Student: The binder covers a strand of the target, the hydrophobic side chains beside it and some charged groups nearby. The target is a phytocyanin domain-containing protein from the Closterium peracerosum-strigosum-littorale complex.

Target: MKLLKPGTWTPKNWNPWSVGFLKRWKVPEEIKVGDKLVFKWTSKANVYLYNGGDEGDYDACVKNSERGTMLAPTSRYGRYAYQADQSCVTLFFASTVACKKGLKFKTSVAC

Starting minibinder, 63 residues: GSSISTMFVLVIRPNGIPSGVYVIRVDEDGVTVYPVDFERNKTLTEDEAFEYAERVAEAAEEQ

In silico complex, binder last:
Amino acid sequence: MKLLKPGTWTPKNWNPWSVGFLKRWKVPEEIKVGDKLVFKWTSKANVYLYNGGDEGDYDACVKNSERGTMLAPTSRYGRYAYQADQSCVTLFFASTVACKKGLKFKTSVAC
Amino acid sequence: GSSISTMFVLVIRPNGIPSGVYVIRVDEDGVTVYPVDFERNKTLTEDEAFEYAERVAEAAEEQ
């Protein structure tokens, strides 16, 4: 991904990835214990974390309350900070209101 | 697109300095994910990092 400076942006350089992201979605980089993930939204969303290591539920966007934890409730805007305090895990986050449309995020916490 | 959902995910190192942001944009055409790295010679606060990512996402919407 091309680095962008504050106040500088070109639509053509930014947008060459939009068609490719559906077919070549890049997995987010590995994070480390002690890192913090801050989620922010300005349209209807929530933050849901699937039970540890449950990639199948994440892939299928299961909404059952027994399969994960609603970390931030549904709202039209919000902010939620998640502290990564366990190593050697994969975190499977979703906004359940739009998970099947792709509003979800996974990342690994390093060993 | 005019009907979109956007989620920002900021990664912050233990020293409190943001190291990157992901912009997840969902619209009628599908999902786009933008991993945005910050200028290597500039340290941003958490709020500045989100403001930068928001300006980038807004500029993409004005296409």
């Amino acid at each position: 991904m091309k680095l962008l400076k504050p106040g500088t942006w070109t639509p053509k350089n930014w947008n060459p990835w939009s068609v490719g992201f559906l077919k070549r979605w890049k997995v987010p980089e590995e994070i480390k214990v002690g890192d913090k993930l801050v989620f922010k939204w300005t349209s209807k969303a929530n933050v849901y974390l699937y039970n540890g290591g449950d990639e199948g539920d994440y892939d299928a966007c299961v909404k059952n309350s027994e399969r994960g934890t609603m970390l931030a409730p549904t709202s039209r805007y919000g902010r939620y900070a998640y502290q990564a305090d366990q190593s050697c895990v994969t975190l499977f986050f979703a906004s359940t209101v739009a998970c099947k449309k792709g509003l979800k995020f996974k990342t690994s916490v390093a060993c | 697109g005019s009907s979109i959902s956007t989620m920002f995910v900021l990664v912050i190192r233990p020293n409190g300095i943001p190291s990157g942001v992901y912009v997840i944009r969902v619209d009628e055409d599908g999902v786009t994910v933008y991993p945005v790295d910050f200028e290597r010679n500039k340290t941003l606060t958490e709020d500045e990092a989100f403001e930068y990512a928001e300006r980038v996402a807004e500029a993409a919407e004005e296409q």

Tutor: Every structure and effect here is computed rather than measured. The binder's first strand pairs with target K36, V38 and K40 through backbone hydrogen bonds. Its first two strands cover target L37, F39, L103 and F105, while acidic residues on its helix meet target K40 and R79. Each mutant is built on the incumbent, the best design so far.

Student: Is the D29N, Y52L mutant a stronger binder?

Tutor: No, it is predicted to bind about as well. Neither loop position 29 nor helix position 52 makes steady contact, before or after. The binder shifts, trading a few contacts elsewhere, and the starting design remains the incumbent.

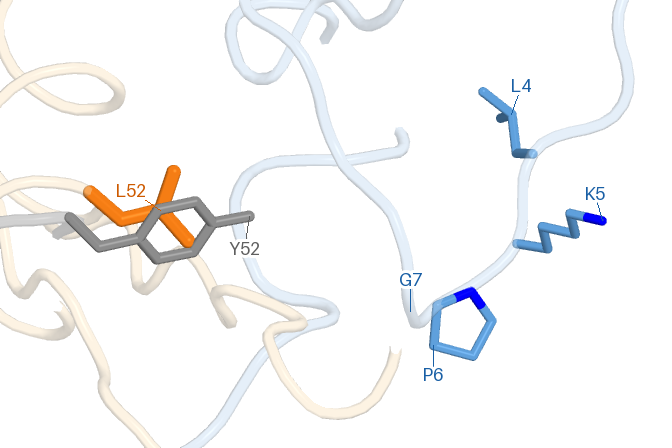
Y52L near target L4, K5, P6 and G7, with the old side chain gray, the new one orange and target residues blue. Throughout, dashed lines are the polar contacts of just the one model drawn; only those that persist from model to model count as bonds in the text.

Student: True or false: L10E, E39R and A59V would cost some binding.

Tutor: True, a large loss is predicted, with no reliable bound structure. Binder L10 pairs its backbone with target V38, whereas loop E39 only grazes target K5 and helix A59 has no steady partner. A charge beside a valine may be costly, but the three effects cannot be separated.

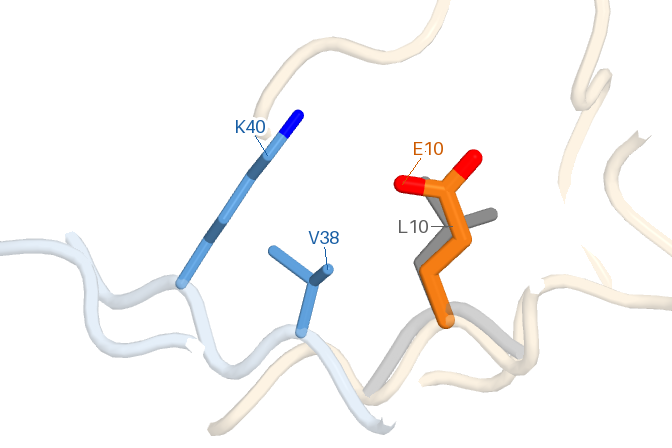
L10E beside target V38 and K40.

Student: Do I12V and K42L weaken binding?

Tutor: No, they are predicted to strengthen it, and both enter the incumbent. The smaller V12 gives up packing against target V38 but keeps its backbone bond and packing with target K36. In a binder loop, L42 reaches target L4, where lysine had no steady contact. That hydrophobic pairing may help, though neither substitution is tested alone.

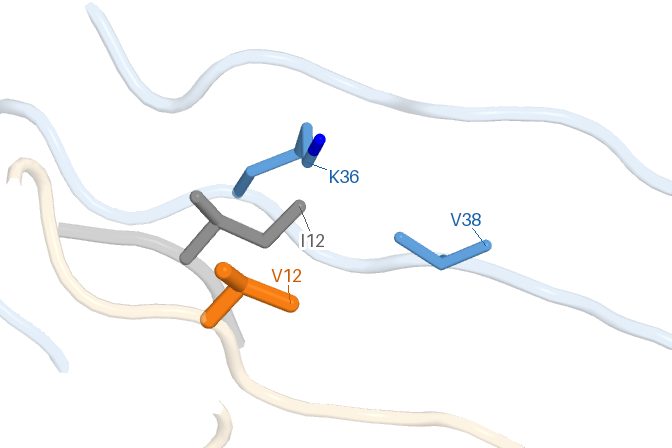
I12V beside target K36 and V38.

Student: How does F8I with V11Y compare with the incumbent?

Tutor: It probably underperforms. On the first strand, I8 keeps the backbone bond to target K40 but loses the ring's packing against that lysine. Y11 extends from target I31 to P28, L37 and F105, and the binder moves. Extra contacts need not mean a better fit.

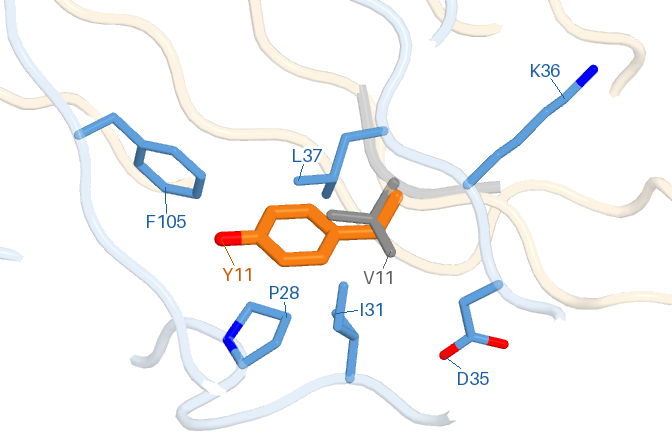
V11Y among target P28, I31, L37 and F105.

Student: Are V9L, D47E and F50L favourable or unfavourable?

Tutor: Unfavourable, by prediction. L9 adds target V27 to its hydrophobic neighbours, and E47 preserves the salt bridge to target R79. But L50, on the helix, retains only target K40, losing V38 and R79. Binder Y22 and I24 also leave target F105, perhaps displaced by the larger L9.

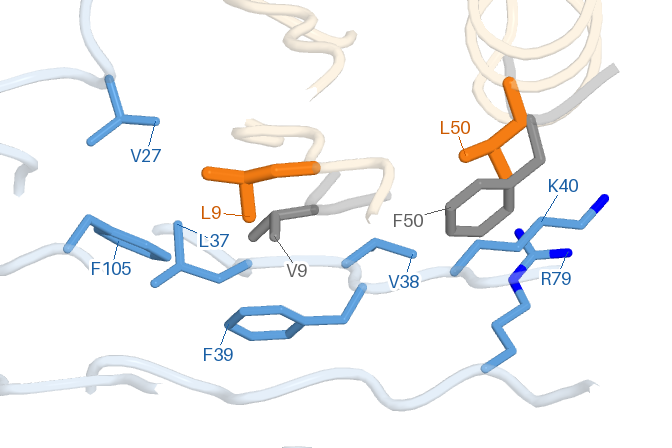
V9L and F50L with target V27, L37, V38, F39, K40, R79 and F105.

Student: Would the N41D, V56Y mutant be preferred?

Tutor: No, the incumbent is expected to bind better. Neither loop position 41 nor helix position 56 touches the target steadily in either design. The binder shifts, but the contacts do not explain the loss.

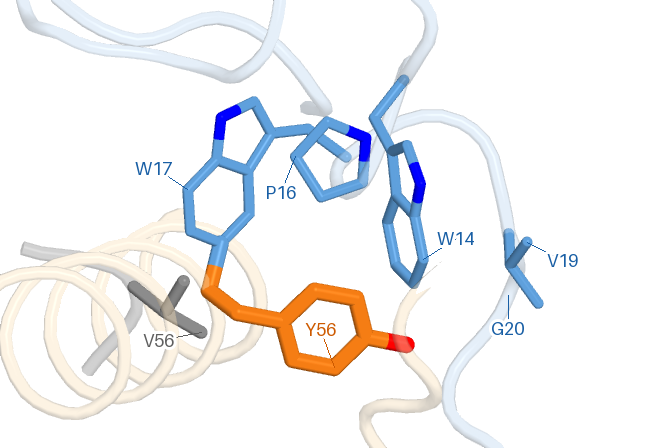
V56Y near target W14, P16 and W17.

Student: Is the L10M, E39P mutant a stronger binder?

Tutor: Yes, it is modelled as stronger and becomes the incumbent. M10 keeps the backbone bond to target V38 and adds packing there. P39 rests against target W14, where glutamate had no steady partner, and binder D37 meets target W25. Flexible methionine and a proline ring against tryptophan are both plausible contributors.

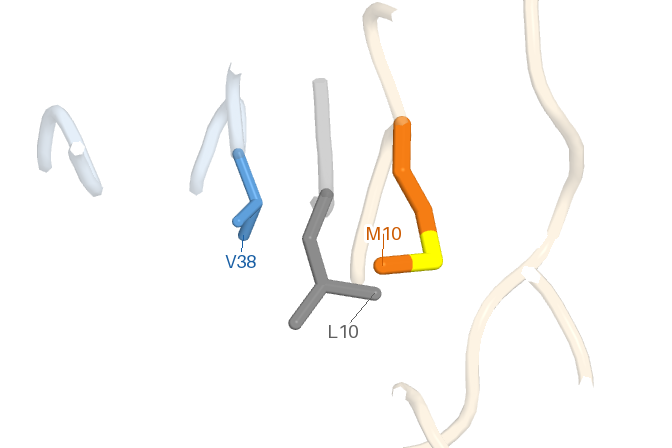
L10M beside target V38.

Student: True or false: F8Y and E46R would cost some binding.

Tutor: False; predicted binding is retained, and the incumbent stays. Y8 preserves both the backbone bond and the packing with target K40. R46 replaces salt bridges to target K36 and R79 with a like charge near K36. New contacts, including a hydrogen bond from binder Y22 to the backbone of target P28, may compensate.

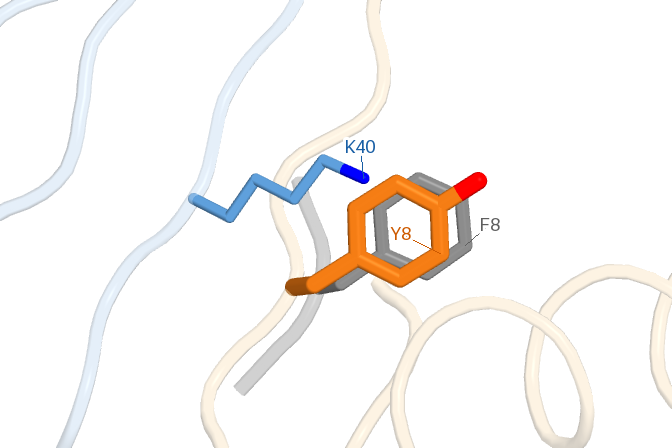
F8Y beside target K40.

Student: Do V12T and A60E weaken binding?

Tutor: No, computed binding looks unaffected, so neither is kept. Threonine is branched like valine and makes the same contacts with target K36. On the helix, A60 lies against target W17, while E60 only brushes target L4, with little apparent consequence.

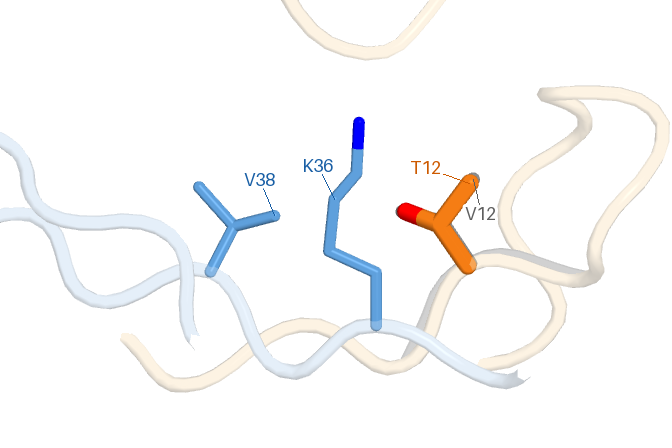
V12T beside target K36 and V38.

Student: How does F8I with P39E compare with the incumbent?

Tutor: It probably underperforms by a wide margin. I8 again loses packing against target K40, and restoring glutamate at 39 removes the contact with target W14. Binder Y22 and D37 also leave target F105 and W25. Both mutants containing F8I fare worse, which suggests the ring matters, although each has a second substitution.

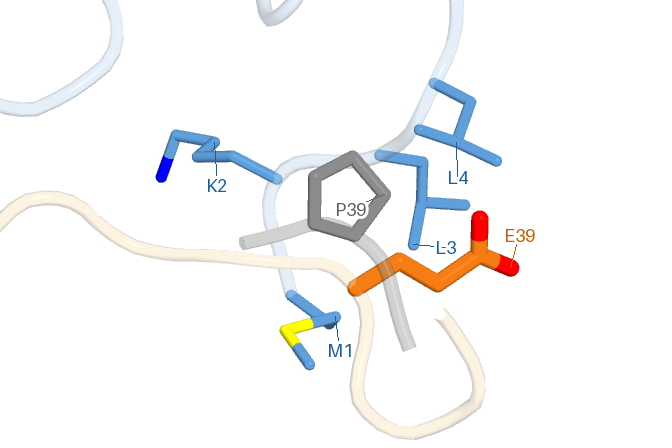
P39E near target M1, K2, L3 and L4, with the old binder laid onto the new pose.

Student: Are L42F and F50Y favourable or unfavourable?

Tutor: Unfavourable in the prediction. Binder position 42 trades target W9, its partner in the incumbent, for L4 and W14. Y50, like L50 before it, keeps target K40 but loses V38 and R79, so an aromatic ring alone seems insufficient. Binder F8 also stops packing against target K40.

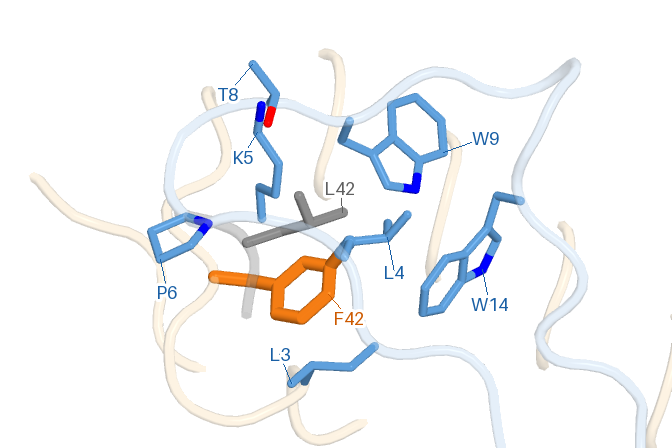
L42F near target L4, W9 and W14.

Student: Would the P14S, D37E, L42F mutant be preferred?

Tutor: No; neither design is predicted to bind better, so the incumbent stands. In the loop after the first strand, S14 stays against target G34 and adds a backbone hydrogen bond with target D35. E37 loses aspartate's contacts with target R24 and W25, while F42 keeps target W9 and adds T8. F42 being tolerated here points toward F50Y as the previous mutant's problem.

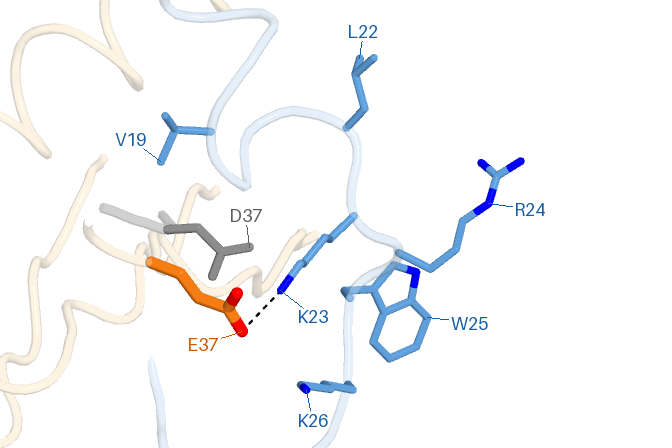
D37E near target R24, W25 and K26.

Student: Is the F8Y, R55M mutant a stronger binder?

Tutor: No, it is expected to bind about as well and is not kept. Tyrosine again reproduces phenylalanine's contacts with target K40, consistent with a flat ring suiting lysine's hydrocarbon chain. On the helix, M55 exchanges arginine's contact with target P11 for K5, P6 and W9.

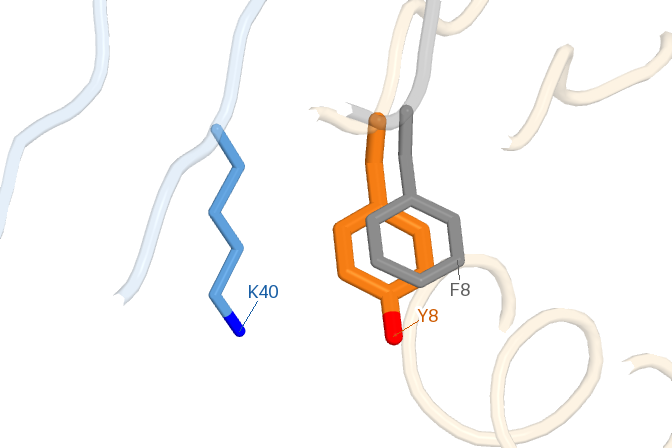
F8Y against target K40.

Student: True or false: V21S and V31I would cost some binding.

Tutor: True, and the predicted loss is large. Position 21, on the second strand, has no steady target contact either way, and position 31, on the third, keeps target G102. However, binder Y22 and I24 lose target F105, and binder V12 stops packing against target K36. The effect may be indirect, since serine favours strands less than valine does.

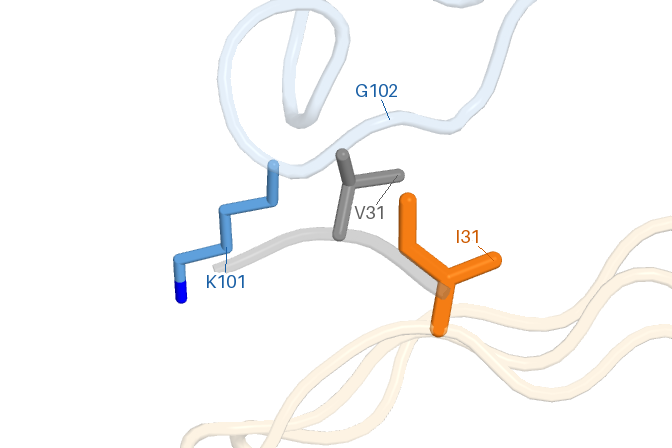
V31I beside target K101 and G102.

Student: Do S5M, V33I and V56I weaken binding?

Tutor: No, they strengthen predicted binding, and all three join the incumbent. On the first strand, S5 only skims target S43 and L103, whereas M5 settles against target A98. I33 lightly touches target W25 and K104, unlike the valine, and I56 gives up valine's contact with target P16. The hydrophobic reach of M5 is a plausible cause, but it is not isolated.

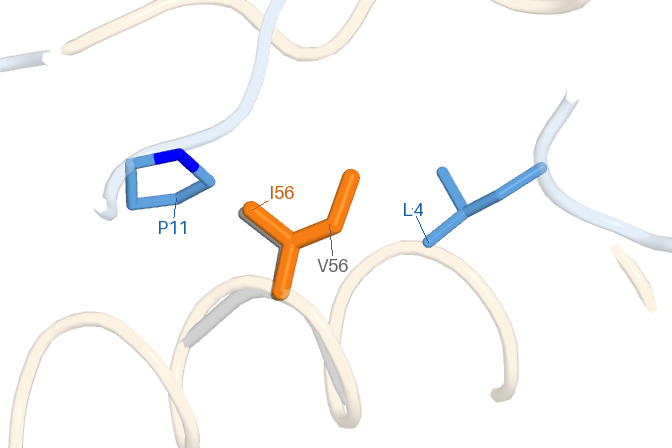
V56I near target L4 and P11, with the old binder laid onto the new pose.

Student: How do T6S, I24L and E54P compare with the incumbent?

Tutor: They probably underperform it badly. S6 turns glancing contacts into a backbone hydrogen bond with target S43, but L24 loses target F105, keeping only L103. P54 removes the salt bridge to target K40 and may distort the binder's helix, since proline cannot donate a backbone hydrogen bond.

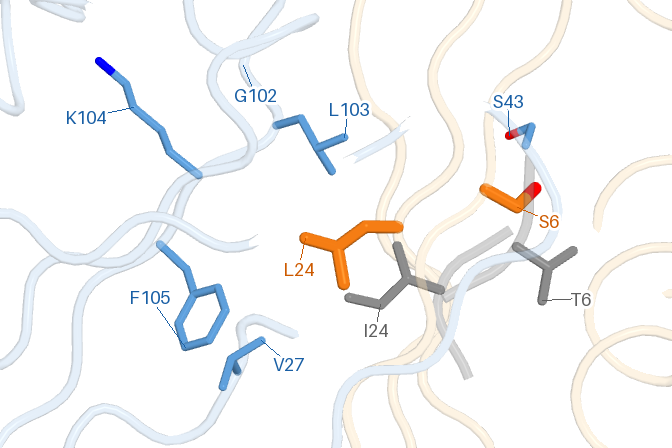
I24L and T6S with target S43, L103 and F105.

Student: Are D27N and Y52R favourable or unfavourable?

Tutor: Neither; they look neutral in the prediction and are not kept. Position 27, on the second strand, stays out of steady contact, and R52 just grazes target S18. Binder M7 and M10 gain packing, while binder E54 loses its bridge to target K40, suggesting that this bridge is dispensable.

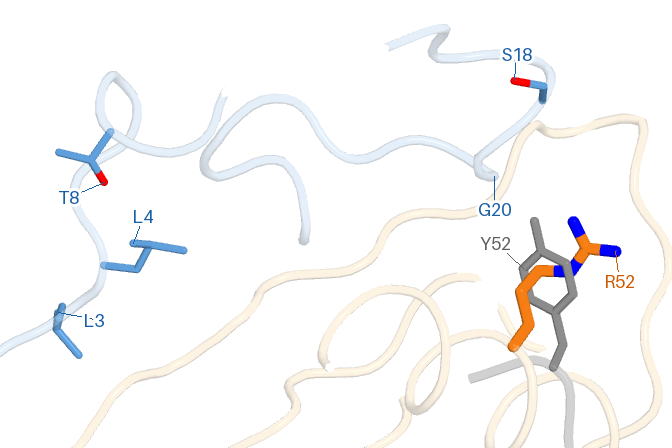
Y52R near target L3, L4, T8, S18 and G20.

Student: Which design is best overall?

Tutor: The one carrying S5M, L10M, I12V, V33I, E39P, K42L and V56I. It is predicted to bind far better than the start, with a confidently modelled interface.

Final design: GSSIMTMFVMVVRPNGIPSGVYVIRVDEDGVTIYPVDFPRNLTLTEDEAFEYAERIAEAAEEQ

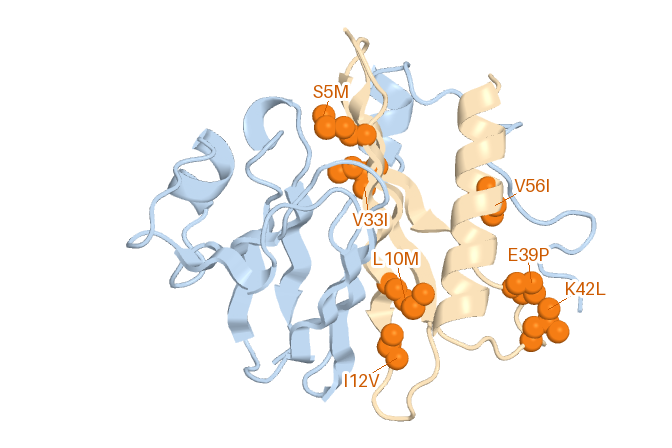
The final complex, with the target pale blue, the binder pale orange and side chains that differ from the start as orange spheres.

Student: What does this target want from a binder?

Tutor: The predictions favour a strand whose positions 8, 10 and 12 pair with the backbone of target K40, V38 and K36. They support an aromatic ring at 8, methionine at 10 and a small branched side chain at 12. Binder V9, Y22, I24 and V26 cover the hydrophobic patch around target L103 and F105, and every mutant in which I24 leaves F105 fares worse. On the helix, phenylalanine at 50 best spans target V38, K40 and R79. The acids at 46, 47 and 54 complement the target's positive charges, though the bridges from 46 and 54 can be lost. Nonpolar residues at 5, 39 and 42 accompany the gains.

The predictions discourage isoleucine at 8, more bulk at 9 or 11, a charge at 10, replacing F50, proline within the helix, and the V21S, V31I pair. These substitutions all come in combinations, so each individual preference remains an inference.